Client: Here are the two sequences.

Target, a bacterial cyclase family protein: MWRNGRKFFCLFKVVGFLLVNALTRLDGDQNEHLTVEGLKKWEADHGQIPAGAFVAMRTDWSKRWLDGAKMENKDAKGVSHYPGWSLPALKYLYEEGKITASGHETTGTDPGVATTKDDYSLETYILSTNHYQIELLTNLDQVPESGAIVVISFPKPKGGSGFPARVFAILP

Starting minibinder, 83 residues: LKIVQLQVSEDKKNPQFADKEAAKKFARENGAYLDEKGNLVDEEIIELFDHEGRLVRLKTIQTLEYDEEGNLISNTLEVTEID

This is the structural model for those sequences.
Amino acid sequence: MWRNGRKFFCLFKVVGFLLVNALTRLDGDQNEHLTVEGLKKWEADHGQIPAGAFVAMRTDWSKRWLDGAKMENKDAKGVSHYPGWSLPALKYLYEEGKITASGHETTGTDPGVATTKDDYSLETYILSTNHYQIELLTNLDQVPESGAIVVISFPKPKGGSGFPARVFAILP
Amino acid sequence: LKIVQLQVSEDKKNPQFADKEAAKKFARENGAYLDEKGNLVDEEIIELFDHEGRLVRLKTIQTLEYDEEGNLISNTLEVTEID
Repeated sequence: MWRNGRKFFCLFKVVGFLLVNALTRLDGDQNEHLTVEGLKKWEADHGQIPAGAFVAMRTDWSKRWLDGAKMENKDAKGVSHYPGWSLPALKYLYEEGKITASGHETTGTDPGVATTKDDYSLETYILSTNHYQIELLTNLDQVPESGAIVVISFPKPKGGSGFPARVFAILP
Repeated sequence: LKIVQLQVSEDKKNPQFADKEAAKKFARENGAYLDEKGNLVDEEIIELFDHEGRLVRLKTIQTLEYDEEGNLISNTLEVTEID
């Protein structure tokens, strides 16, 4: 009956959809893509990422939002240097780790060095596997590496348009 | 209950309006309302299980503030636990 990203039943919920997941906040690289080697080192230091998690990649890039030039981080050759994911890392998380979803602070999945060349292959991977990501996350420096719950309240379906999704963490 | 808002006013999915009459129409059609300052407000009650497996009920209040030109200048989320 429910079309959902929800992990539980809400007996008194009005129309709309709710996603509730264990939140893993990992550390990304500010100028490079996240590698599977970096992920495995992170897990050695902080524990294995659980199946079903929502994985948020912290890069502090959201602190640049009011400055488009700092967001793009272009070098003298016009190449953008904002962080992103890598295909081995995404496959490790989704295919081996069985995570539910992921999120980042930039506007897209691909790092700036790839999008400068019109390479959006990581976004294509996510869509081709019927997964999704949440973009433009912020305040990840206030979220612990584990123990939080992420809540995503999707807008009501009536009227064809509604309020934007509400995305917040409940801290342990 | 400690809450951290993970998305703010830069979300491109925030509704856009040409004028205040369009915002009022949007509010009526979506079960929202305008406050005394003309901000667009939506309230929601959600239920979930916390870290200890207890059922909790949360009230969320999302407030969208627009300038006189219709540009979004604030997206604030208040989340409180209720009985």

Where do they meet?

Consultant: Binder residues 1 to 7 run along target residues V167 to L171 and beside the loop around T138. The binder's sheet covers the target's F163, R166, F168 and I170, with binder D42 and E44 forming salt bridges to R166. All structures and binding effects here are computed estimates, untested by experiment.

Client: What's the verdict on the first candidate, D42Y/L64Y: tighter, looser or the same?

Consultant: The same, by prediction. Y42 trades the salt bridge for packing against target R166, and both tyrosines keep contact with target F163. The larger rings seem tolerated without adding anything, so the starting design remains the running best.

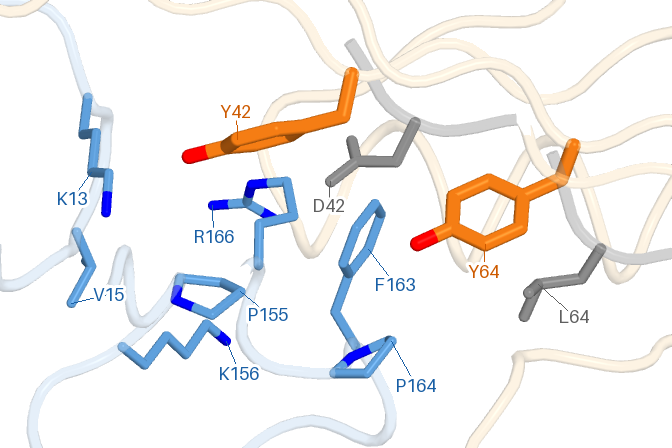
D42Y/L64Y near target F163, P164 and R166, with old side chains gray, new ones orange and target residues blue. In every panel, a dashed line is a polar contact in that particular model; the discussion ignores those that don't recur across predictions.

Client: Is the binder improved by E10P?

Consultant: It appears so in the model, and this becomes the running best. The glutamate packs on target W65, whereas the proline only grazes target L136; binder L64 also picks up target P164. That hardly explains the gain, though proline may usefully stiffen this loop.

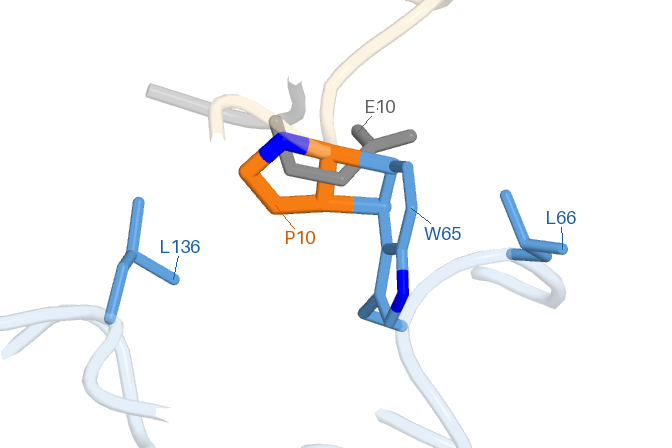
E10P beside target W65, L66 and L136.

Client: Should I expect E47L/V79E to leave binding intact, or change it?

Consultant: Expect a large change for the worse. Position 47 only skims the target with either residue, but V79, on the fifth strand, packs on target F168. E79 loses that contact, and the binder shifts. A charge probably suits this aromatic surface poorly, though the substitutions aren't separated.

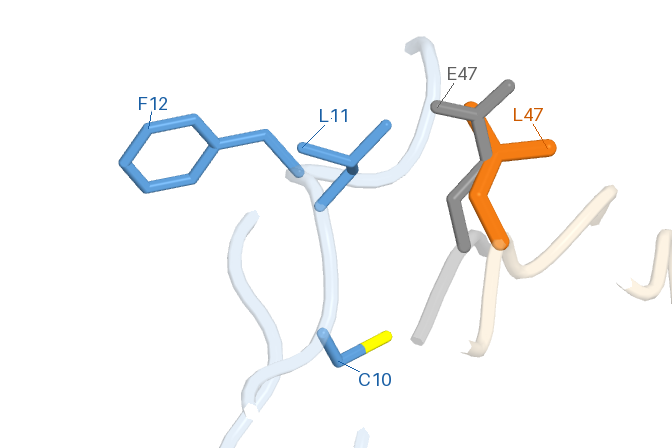
E47L near target C10, L11 and F12.

Client: Does K2R/L6R improve binding, or is it a liability?

Consultant: It's a severe predicted liability, with no reliable placement of the binder. In the running best, K2 pairs its backbone with target L171, and L6 lies against target V167, F168 and A169. Forcing a charge into that hydrophobic spot is the likelier cause, since K2R is chemically mild.

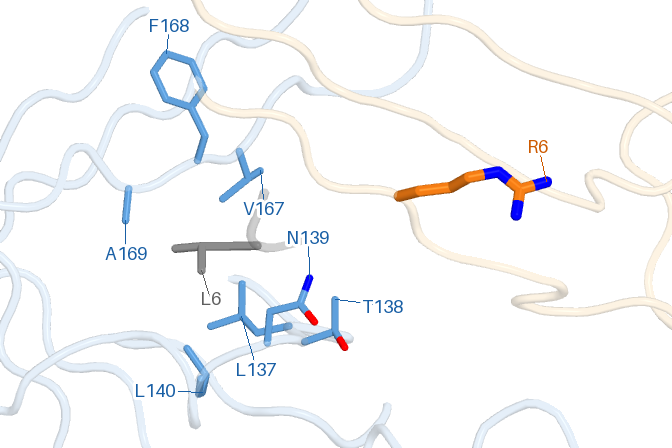
L6R among target L137, L140, V167 and A169, with the variant laid onto the earlier design's pose.

Client: What's your best estimate for L48I/T76K: does it strengthen, weaken or preserve binding?

Consultant: Strengthens, by this estimate, and both substitutions join the running best. On the third strand, L48 touches target V20, V151 and I170, while I48 keeps only V20. Position 76 makes no lasting contact either way. The contacts don't account for the gain, although isoleucine's branched shape generally suits strands.

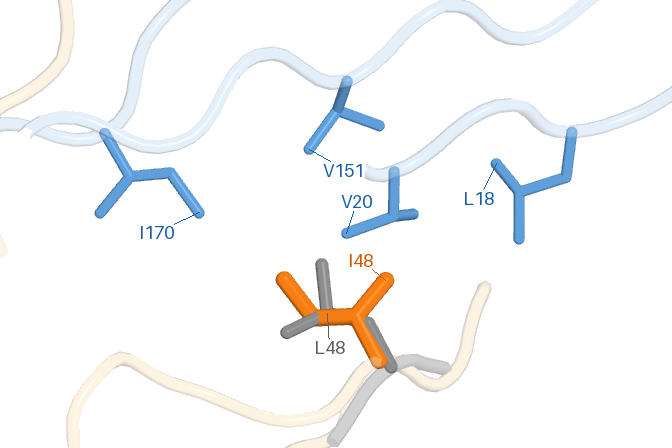
L48I with target L18, V20, V151 and I170.

Client: And I48V: tighter, looser or the same?

Consultant: The same, as modelled, so I48 stays. Valine is a carbon shorter but still reaches target V20, and binder L40 regains a contact with target F163. Either branched hydrophobic residue seems adequate here.

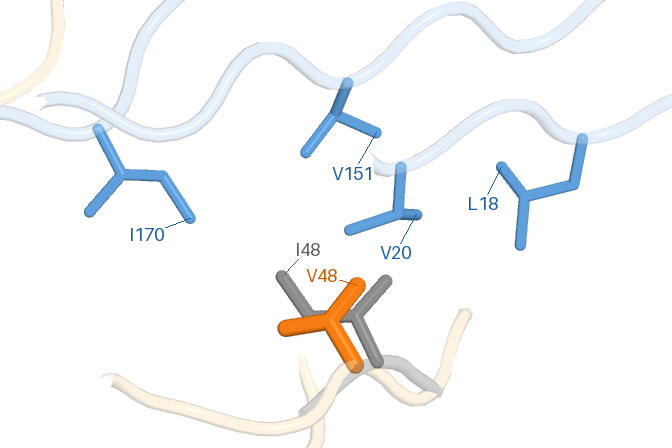
I48V with target L18, V20, V151 and I170.

Client: Is the binder improved by Q5L/F49D?

Consultant: It appears not; predicted binding hardly changes, and neither is kept. Position 5 hydrogen-bonds to target N139 through its backbone, which leucine can do too. Position 49 only brushes target I149 with either residue, which may be why such a drastic swap is tolerated.

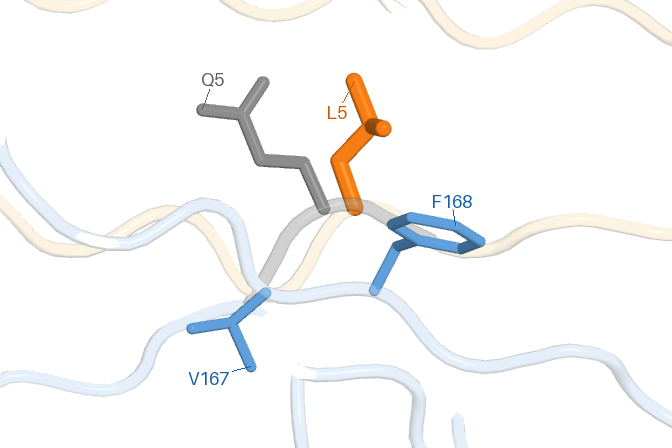
Q5L near target V167 and F168.

Client: Would Q5N leave binding intact, or change it?

Consultant: Change it for the worse, by prediction. The backbone bond to target N139 survives, and nearby, binder S9 replaces P10 against target W65. Those contacts offer no clear cause. Asparagine favors strands less than glutamine or leucine does, so it may unsettle the short first strand.

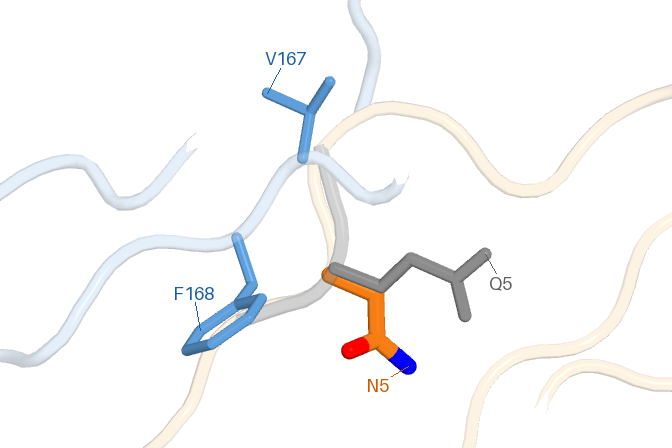
Q5N near target V167 and F168.

Client: Is I3F/Q7L an improvement or a liability?

Consultant: Neither; it's computed to be neutral and isn't carried forward. F3 covers target F168 and I170 just as isoleucine does. L7 gives up glutamine's hydrogen bond to the backbone of target E135, keeps V167 and adds packing on L136, perhaps an even trade.

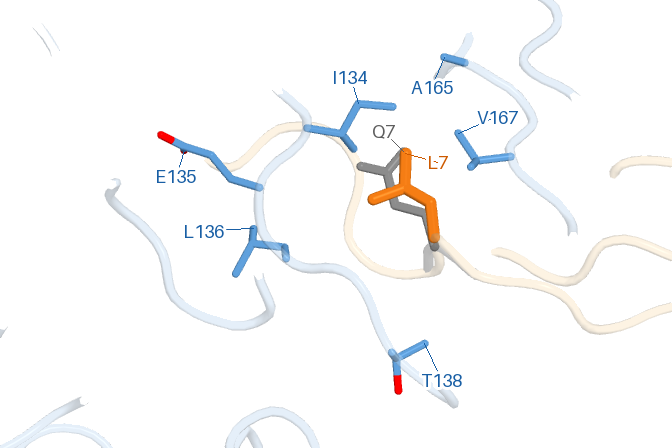
Q7L with target E135, L136, T138 and V167.

Client: Does Q7P/D11K strengthen, weaken or preserve binding?

Consultant: Strengthens, by this estimate, giving a new running best. P7 drops glutamine's contacts with target E135 and V167 and hydrogen-bonds through its backbone to target T138, as binder L6 previously did. D11 has no stable partner, but K11 forms a salt bridge with E135 and packs on target L136. Binder S9 also gains a backbone bond to L136. A stiffer loop and a complementary charge could both help, so neither gets sole credit.

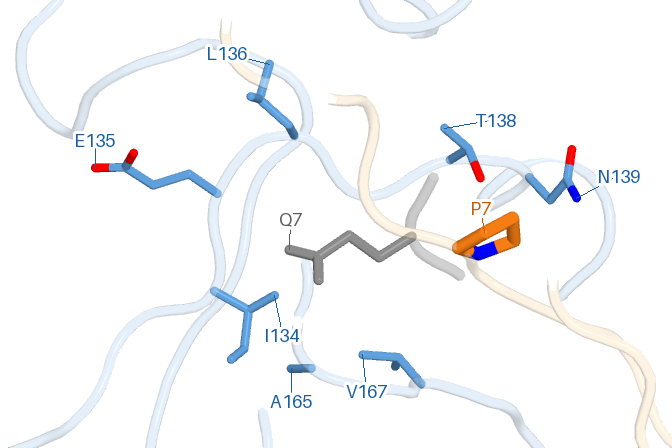
Q7P with target E135, L136, T138 and N139.

Client: Your verdict on S9P/D42I?

Consultant: Looser, in the model. P9 packs on target W65, L136 and T138, but proline has no amide hydrogen, and the backbone bond to L136 disappears, as does one between binder P7 and T138. I42 keeps target F163 but loses the salt bridge to R166. The earlier tyrosine candidate tolerates losing that bridge while packing on R166, so the bridge alone may not explain this.

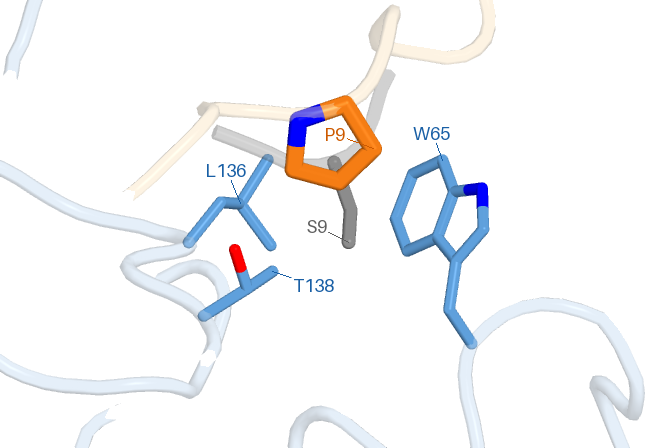
S9P with target W65, L136 and T138.

Client: Does Q5M/L6I improve the binder?

Consultant: Apparently not; modelled binding is about level, and the running best stands. M5 retains the backbone bond to target N139. I6 keeps leucine's backbone pairing with target V167 and its packing on V167 and F168, while exchanging N139 for L137 and L140. A similarly sized hydrophobic residue seems to fit.

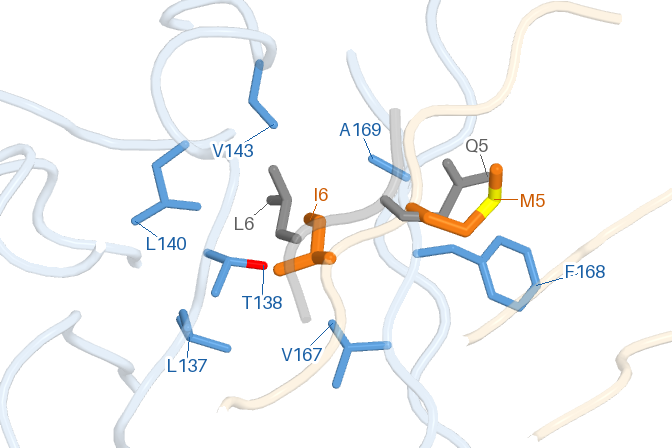
Q5M/L6I with target L137, L140, V167 and F168.

Client: Should I expect P7N/H51M to leave binding intact?

Consultant: No, expect it to worsen. N7 bonds to the backbone of target A165 and V167 instead of T138, and binder S9 loses target W65 and L136. In another loop, H51 hydrogen-bonds to the backbone of target G147 and packs on I149, I170, L171 and P172; methionine keeps only I149. Either disruption could be responsible.

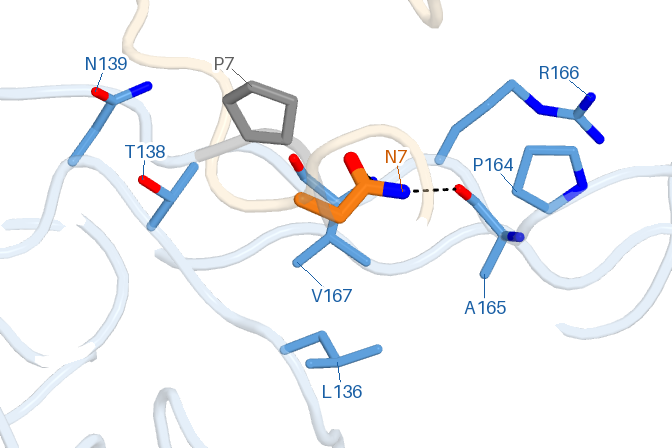
P7N with target T138, A165 and V167.

Client: Is L6Y/T60L a help or a liability?

Consultant: A major liability, by prediction. On the fourth strand, T60 only grazes target F168, while L60 packs on both F168 and R166. But Y6 loses leucine's packing and its backbone pairing with target V167, merely brushing L137, and binder P7, P10 and K11 lose contacts too. The ring is probably too bulky for this spot.

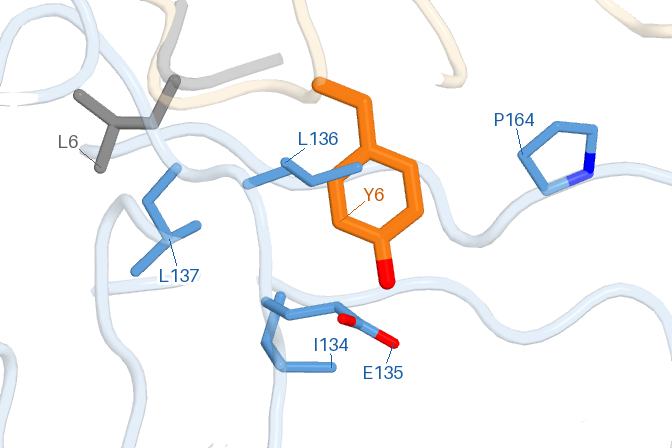
L6Y near target I134, L136 and L137, with the old binder laid onto the new pose.

Client: What's your estimate for L6G?

Consultant: It weakens binding greatly, by this estimate. Glycine has no side chain to pack on target V167 and F168, and its backbone pairs with target L136 instead. The binder shifts, with K2 leaving target L171 and I3 leaving F168. This substitution comes alone, so it points directly to L6 as a likely anchor holding the segment in register.

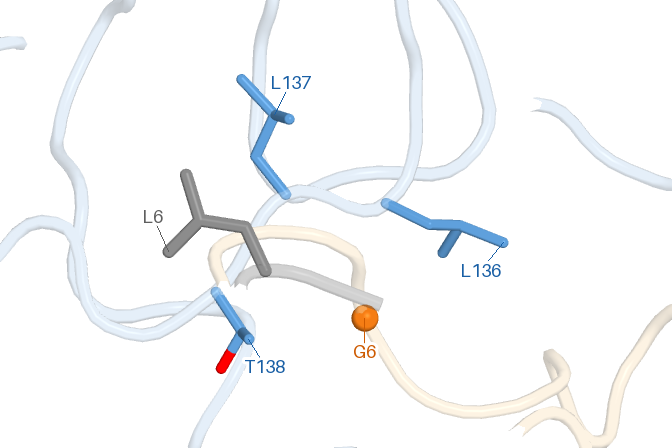
L6G near target L136, L137 and T138, with the old binder laid onto the new pose.

Client: And A32S/I46F: tighter, looser or the same?

Consultant: The same, as computed, so neither is kept. A32 packs on target F163, which serine scarcely reaches. F46 retains isoleucine's contacts with target L18 and F168 and adds V151. The changes may offset each other, or both may matter little.

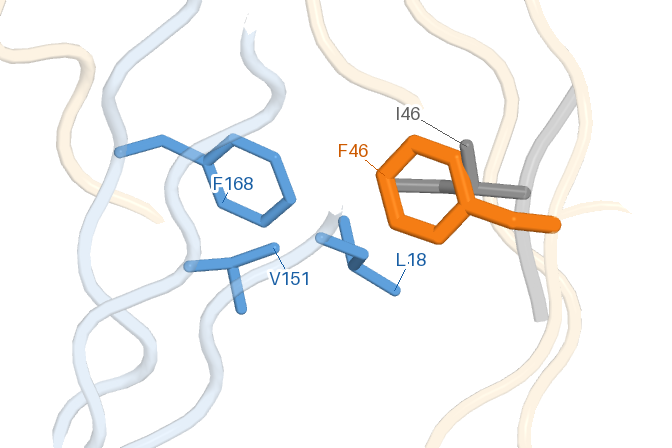
I46F with target L18, V151 and F168.

Client: Which design comes out best overall?

Consultant: The one carrying Q7P/E10P/D11K/L48I/T76K. Its predicted binding is far better than the starting design's, and its interface is modelled with confidence.

Final sequence: LKIVQLPVSPKKKNPQFADKEAAKKFARENGAYLDEKGNLVDEEIIEIFDHEGRLVRLKTIQTLEYDEEGNLISNKLEVTEID

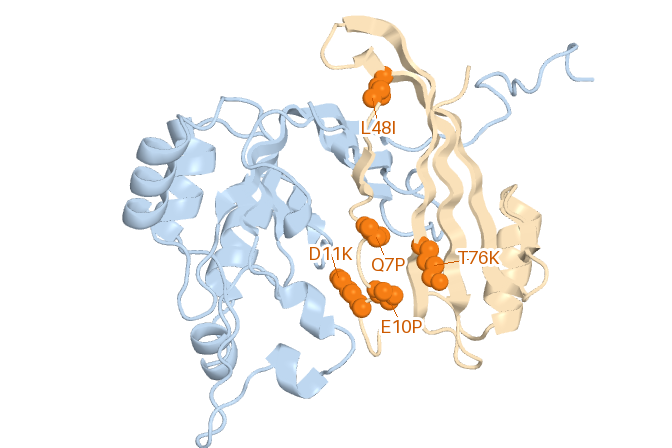
The final complex, with the target pale blue, the binder pale orange and side chains that differ from the start as orange spheres.

Client: So what does this target want from a binder?

Consultant: The predictions favor an extended segment pairing its backbone with target V167, A169 and L171, anchored by leucine or isoleucine at binder position 6. Glycine there fares very badly, as do the candidates carrying arginine or tyrosine. Position 5 accepts glutamine, leucine or methionine, but asparagine is best avoided.

In the following loop, they favor proline at 10, and proline at 7 together with a lysine at 11 facing target E135. Keep S9's backbone free to bond with target L136.

Across the sheet, they favor hydrophobic cover for target F163 and F168, including V79, where a charge looks risky, and isoleucine or valine at 48. The best design also keeps D42 and E44 against target R166 and H51 beside target G147, though none of these is changed alone. Larger aromatics at 3, 42, 46 and 64 bring no predicted gain in the combinations tried.